The target is aralkylamine N-acetyltransferase from Hermetia illucens.

Target sequence: MSPTSEVTIRLATPADMEDILHGFRTYYTAHEPLSGAHKIKKMTPVEEEYYMLVARKSLSLVATNPDQGGKLVGFLTCHIYTPRFDQEVADLLAKYPPDERFITIESIFQKMDRETNLLEVYKVDKVFALFSLGVDPSMRGKSIGFRLVEKALSMAQSLGCKIASVDCTSYYSAQIAQRLGMKCIHEIAYADFVDENGEQIFKPLPIHTHLKRFVKVF

Starting minibinder sequence: SDNDIYYLMMELRRIAKKAEKIMKENPDEDSDIYKKAKAIYDKANKELIKLLVEGMDNYGGHI

Structure prediction before any mutation:
Amino acid sequence: MSPTSEVTIRLATPADMEDILHGFRTYYTAHEPLSGAHKIKKMTPVEEEYYMLVARKSLSLVATNPDQGGKLVGFLTCHIYTPRFDQEVADLLAKYPPDERFITIESIFQKMDRETNLLEVYKVDKVFALFSLGVDPSMRGKSIGFRLVEKALSMAQSLGCKIASVDCTSYYSAQIAQRLGMKCIHEIAYADFVDENGEQIFKPLPIHTHLKRFVKVF
Amino acid sequence: SDNDIYYLMMELRRIAKKAEKIMKENPDEDSDIYKKAKAIYDKANKELIKLLVEGMDNYGGHI
């Protein structure tokens, strides 16, 4: 591929939602450390609705490639978190039978929230939350993930948010957050997150060792 | 322990799934067996959802 055209970063619109969902169903699920790396495994209906609940908020970003007719090649879903989101999630979950994979994945984020509740720690009533980052593997080496996170932080600042946050599941996303000046305020080692028998619940590729919570204070 | 909530959520899931199976095997919604299973399902699922969302004050990204 010629490096002659710069990828465009812009706000997502309703017209982008099908392409974002496709990204979730394909390269996001295959490569996200908690979703079962190296497995071709369909997202469940509750997982799709949950990720798209955030994606459909008006603050998500897409990367498009002019060299491919504006094809979506990356996305970063974002929203401004308030406690009202909890009720939206509760209403969604009530529509489905309990899903083991959803519960398992969310349990480590629930632990993160119990240990570092951002509304309490920072004395704020809302957080600009970077939620899910997906980049088409064919576009690796073009800093698309970095540019998406950079634009999201710029947007959070211009909207007057006091803080932005991201929970990084992977070594790569943690490096992006660190390079953009976000502070890691808490981490949970996957090796320490065990079941009743002492068995490690998440066993991602060895390069991914911790869930890390990053914050930017503006 | 720090993981006790996870263990409780998984047990509630097992209870709800067992009750759901009974409802599917006995689909007459006016029957006593269906009504009892639905009550168990609804109670277990309500508690599970409560535990899940109580820790969701703040969500970051997955990657």

All structures and binding effects here are computed predictions, with nothing measured in the laboratory.

## Candidate 1: M9N

The starting design is the first baseline. Its Met9, in helix 1, rests against target Ile103 and Ser107. Would M9N hurt binding?

Result: Yes, it is predicted to hurt, so Met9 stays. The candidate cannot be placed reliably on the target. A short, polar asparagine is probably a poor partner for the nonpolar Ile103.

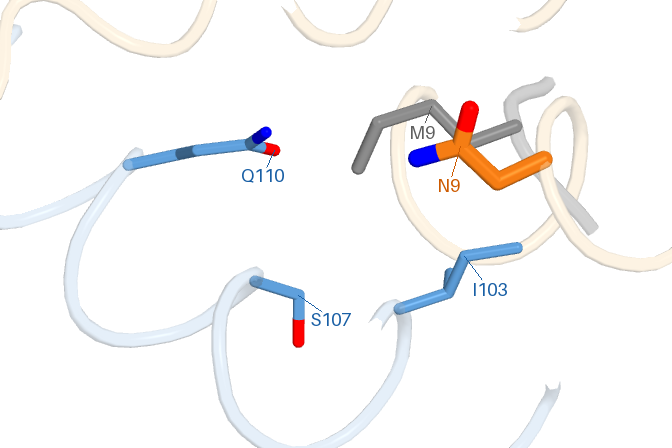
M9N is shown with the old side chain in gray, the new one in orange, and target Ile103, Ser107 and Gln110 in blue. These views use one predicted model apiece and draw its polar contacts as dashes; only those that persist from model to model count as bonds in the text.

## Candidate 2: N3M

Binder Asn3, early in helix 1, touches target Phe193 and hydrogen-bonds to the backbone of Val194. What is the expected effect of N3M?

Result: It is expected to enhance binding and joins the baseline. Met3 keeps the Phe193 contact without the hydrogen bond. Binder Asp2 gains a salt bridge to target Arg114, while binder Arg13 loses one to target Glu100. A longer side chain may fit this target loop better.

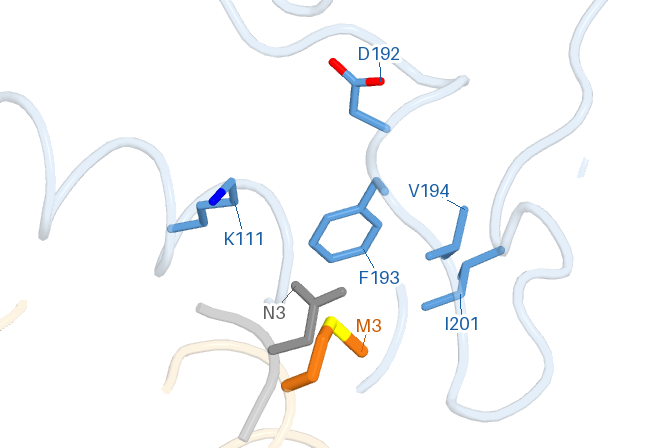
N3M is shown with target Phe193, Val194 and Ile201.

## Candidate 3: D57K

Asp57, in the binder's tail after helix 2, lies against target Tyr81 and Asp113. How is binding affected by D57K?

Result: Positively, in the prediction, and the mutation is carried forward. Lys57 only grazes target Tyr81, Asp86 and Asp113. With so little contact, the benefit probably comes from replacing a negative charge with a positive one near those aspartates.

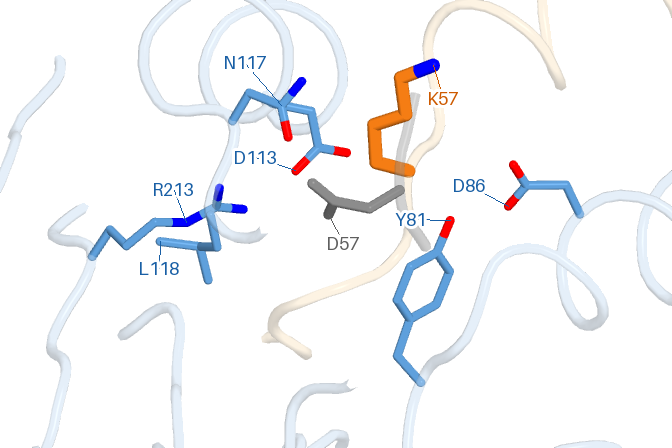
D57K is shown with target Tyr81, Asp86 and Asp113.

## Candidate 4: R13I

Binder Arg13, in helix 1, leans on target Ile103. Would R13I weaken the binder's hold?

Result: Yes, weaker binding is predicted, and the baseline stands. Ile13 touches target Glu100 and Ile103, but binder Tyr6 loses contact with Ile103 and its hydrogen bond to target Thr104, and binder Met10 leaves Glu100. Those losses along the helix may outweigh the local gain.

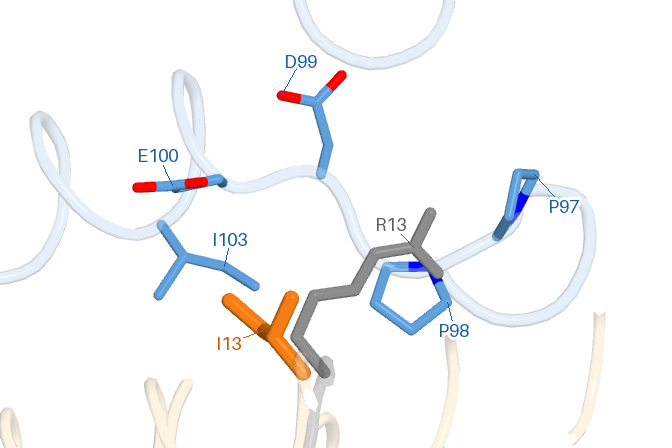
R13I is shown with target Pro98, Glu100 and Ile103.

## Candidate 5: K17N

Binder Lys17, further along helix 1, makes no consistent contact with the target. What effect should K17N have?

Result: Essentially none is expected, so the mutation is not kept. Asn17 just brushes target Pro98. Neither polar side chain seems to contribute much at this edge of the interface.

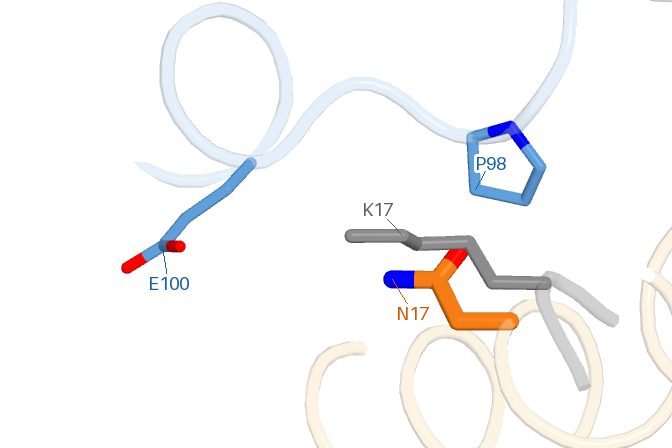
K17N is shown with target Pro98 and Glu100.

## Candidate 6: L52F

Binder Leu52, in helix 2, nestles among target Leu93, Pro98, Phe102 and Ile103, and its backbone hydrogen-bonds to Gln110. How does L52F affect binding?

Result: Negatively, as modelled, so Leu52 remains. Phe52 keeps the hydrogen bond and touches target Val89, Leu93, Phe102, Glu106 and Gln110, but gives up Pro98 and Ile103. Binder Met56 also loses contact with Phe102. The ring probably fits this hydrophobic patch less well than leucine does.

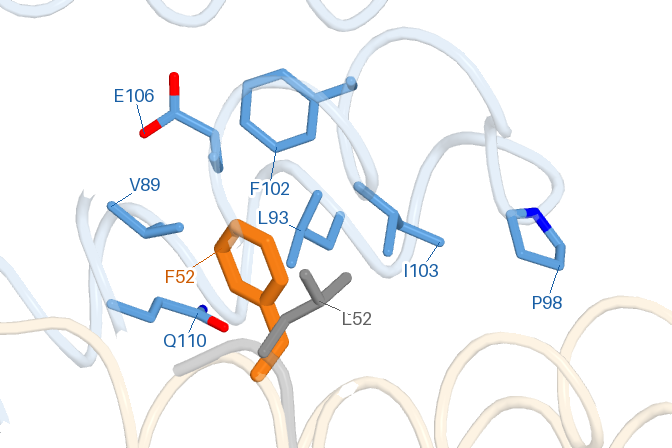
L52F is shown with target Leu93, Phe102, Ile103 and Glu106.

## Candidate 7: I49V/L52K/Y59M

In binder helix 2, Ile49 covers target Ala90, Leu93 and Ala94, beside the patch that binder Leu52 fills. The tail's Tyr59 touches target Tyr81, Leu118, Leu119 and Val127, with hydrogen bonds to Asn117 and Ser165. Would I49V/L52K/Y59M hurt binding?

Result: Yes, it is predicted to hurt badly, and the baseline is unchanged. No dependable bound structure emerges. Putting a charged lysine into a hydrophobic patch is a plausible cause, though the three effects cannot be separated.

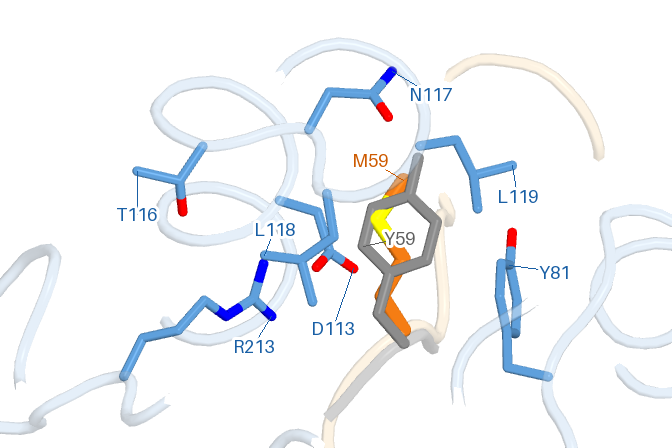
Y59M is shown with target Tyr81, Asn117, Leu118 and Leu119.

## Candidate 8: N58Q

Asn58, in the binder's tail, hydrogen-bonds to target Tyr50 and, through its backbone, to Asp113. What is the expected effect of N58Q?

Result: Binding is expected to stay about the same, and Asn58 is retained. Gln58 keeps the backbone bond and trades the Tyr50 bond for contact with target Tyr81. The two amides may simply offer comparable interactions.

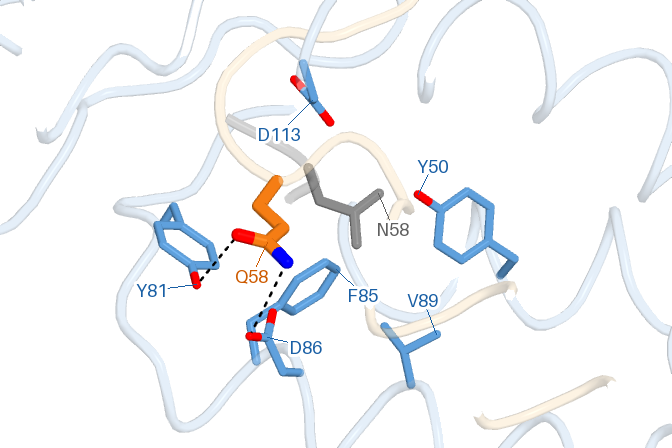
N58Q is shown with target Tyr50, Tyr81 and Asp113.

## Candidate 9: V53F

Binder Val53, in helix 2, sits against Asp86, Val89 and Ala90 on a target helix. How does binding respond to V53F?

Result: Predicted binding falls, so Val53 stays. Phe53 touches target Val89 and Leu93, while binder Leu52 loses Leu93 and binder Ile49 loses target Ala94. Despite new contacts elsewhere, the bulky ring seems to disturb the close fit between the helices.

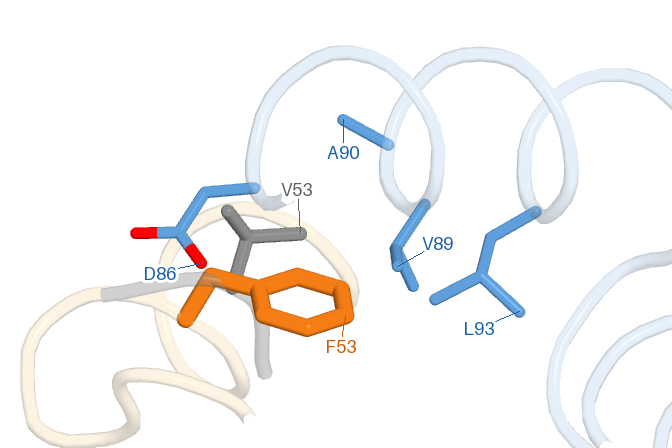
V53F is shown with target Asp86, Val89, Ala90 and Leu93.

## Candidate 10: Y7F/K57D/H62L

Binder Tyr7, in helix 1, lies against target Asp195 and Glu196 and hydrogen-bonds to their backbones. The tail's Lys57 skims target Tyr81, Asp86 and Asp113. Binder His62 touches target Tyr51 and Phe109, with hydrogen bonds to Tyr28, Tyr51 and Phe131. Would Y7F/K57D/H62L impair binding?

Result: Yes, a large loss is predicted, and none of these mutations is kept. Phe7 retains the packing but lacks the hydroxyl for hydrogen bonding, and Asp57 puts a like charge beside target Asp113. Leu62 shifts toward target Ser132, Leu133, Val166 and Cys168, while binder Ile63 loses its hold on target Val166 and Asp167. All three may contribute, though only aspartate at 57 has been compared alone.

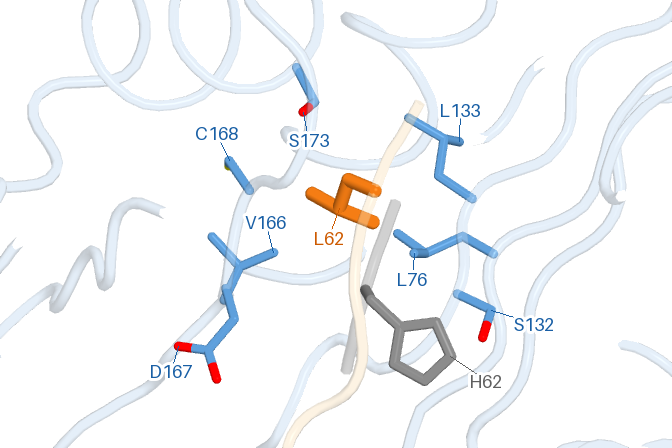
H62L is shown with target Leu133, Val166 and Cys168, the old binder overlaid on the new pose.

## Candidate 11: R13P/N45D/L52I

Binder Arg13 contacts target Ile103. In binder helix 2, Asn45 lightly touches target Leu93, Pro97 and Pro98, and binder Leu52 fills the patch around target Phe102. What should R13P/N45D/L52I do to binding?

Result: It is expected to diminish binding greatly, so the baseline holds. The binder's position is too uncertain to assign contacts. Proline probably disrupts helix 1, but the added charge at 45 and altered branching at 52 could also matter.

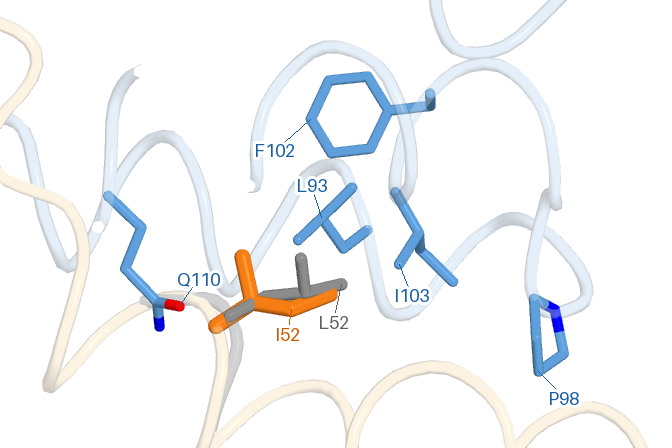
L52I is shown with target Leu93, Pro98, Phe102 and Ile103.

## Candidate 12: I49M

Binder Ile49, in helix 2, meets target Ala90, Leu93 and Ala94. How is binding affected by I49M?

Result: Very negatively, in the prediction, and Ile49 stays. Met49 keeps Leu93 and reaches target Pro98 but leaves both alanines. Compact, branched isoleucine may cover that shallow surface better, although the contacts do not fully explain so large a drop.

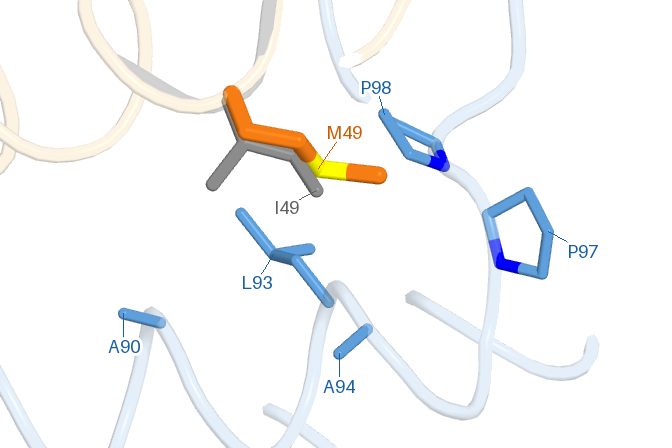
I49M is shown with target Ala90, Leu93, Ala94 and Pro98.

## Candidate 13: D2Y/M9H/V53W

Asp2, just before binder helix 1, forms salt bridges with target Lys111 and Arg114 but lies near the like-charged Glu115. Binder Met9 touches target Ile103, and binder Val53 meets target Asp86, Val89 and Ala90. Would D2Y/M9H/V53W hurt binding?

Result: Yes, it is predicted to hurt severely, and the candidate is set aside. It has no reliable placement on the target. Tryptophan may crowd position 53, as phenylalanine seems to, but removing the charge at 2 or adding polarity at 9 could share the blame.

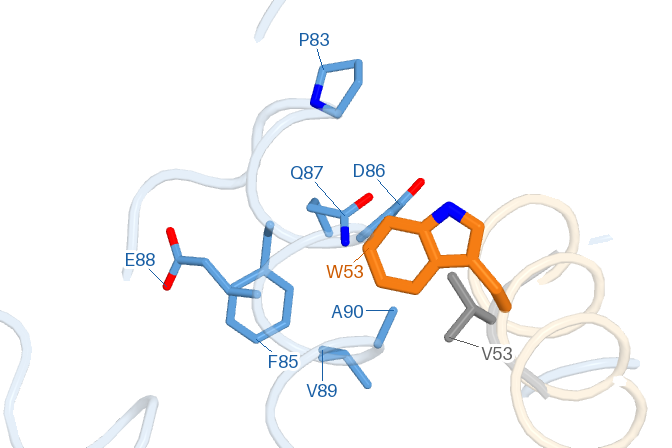
V53W is overlaid on the earlier design's pose with target Asp86, Val89 and Ala90.

## Candidate 14: M3Q

Binder Met3, in helix 1, rests on target Phe193. What is the expected effect of M3Q?

Result: No real change is expected, so Met3 remains. Gln3 exchanges that contact for a hydrogen bond to the backbone of target Val194. Since glutamine matches methionine while the shorter asparagine trails, length may matter more here than hydrophobicity.

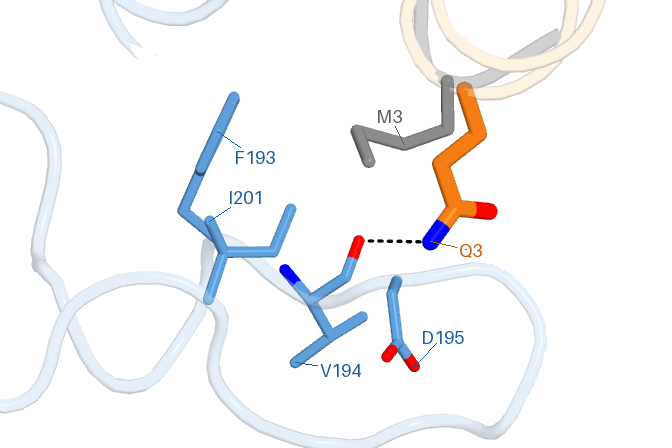
M3Q is shown with target Phe193 and Val194.

## Candidate 15: D2S/R13Y/K17M

Binder Asp2 pairs with target Lys111 and Arg114, close to Glu115. In helix 1, binder Arg13 touches target Ile103, while binder Lys17 has no lasting partner. How does D2S/R13Y/K17M affect binding?

Result: Positively, as modelled, and all three mutations enter the baseline. Ser2 hydrogen-bonds to target Lys111, Glu115 and, through its backbone, Arg114. Tyr13 spans target Pro98, Glu100 and Ile103, and Met17 also reaches Pro98. Binder Arg14 and Lys57 gain salt bridges to target Glu196 and Asp86, respectively. Less repulsion and fuller coverage of Pro98 may both help, but no single mutation can be credited.

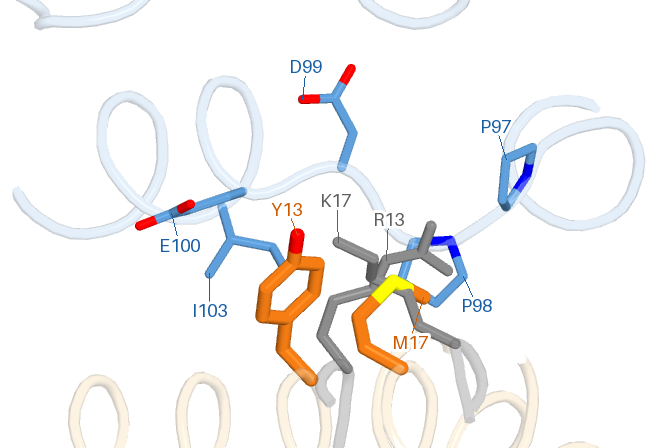
R13Y/K17M is shown with target Pro98, Glu100 and Ile103.

## Candidate 16: N58R

In this baseline, the tail's Asn58 makes only glancing contact with target Asp113. Would N58R weaken binding?

Result: No, the prediction shows no real effect, and Asn58 is kept. Arg58 hydrogen-bonds to Asp113 through its backbone, which suggests, as with glutamine, that the side chain matters little here.

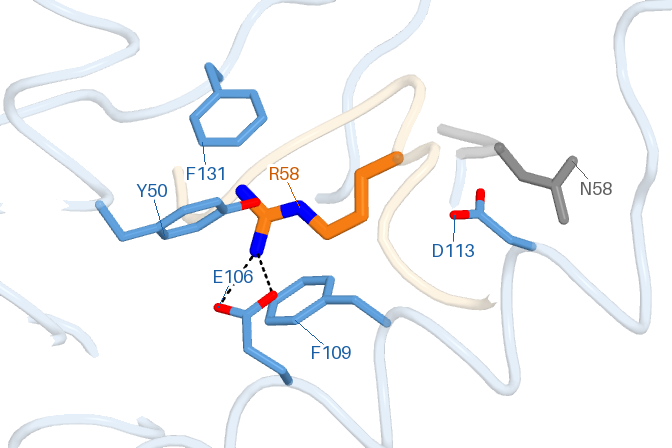
N58R is shown with target Tyr50, Glu106 and Asp113, the old binder overlaid on the new pose.

## What the predictions favor

The best design is candidate 15, carrying D2S/N3M/R13Y/K17M/D57K. It is predicted to bind far better than the start, with a confidently modelled interface.

Its sequence: SSMDIYYLMMELYRIAMKAEKIMKENPDEDSDIYKKAKAIYDKANKELIKLLVEGMKNYGGHI

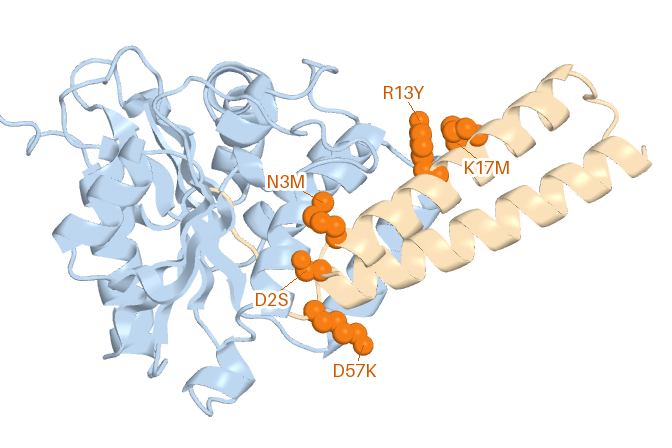
The whole complex is shown with the target in pale blue, the binder in pale orange, and side chains that differ from the start as orange spheres.

The predictions favor closely fitted nonpolar side chains against the target surface from Val89 to Ile103: binder Met9, Ile49, Leu52 and Val53. Shape appears to count, since even hydrophobic replacements at 49, 52 and 53 lower predicted binding. Binder Tyr13 and Met17 extend this coverage over target Pro98 and are favored as a set with Ser2.

Around that core, the predictions prefer methionine or glutamine at binder position 3, and lysine over aspartate at 57, near the target's acidic residues. Position 58 is tolerant. Binder Tyr7, Tyr59 and His62 combine packing with hydrogen bonds and seem worth keeping, though none is varied alone.

The changes to avoid, by these predictions, are a short polar residue at 9, isoleucine at 13, methionine at 49, aromatic rings at 52 or 53, and negative charge at 57. Combined mutations also caution against lysine at 52 and proline within helix 1.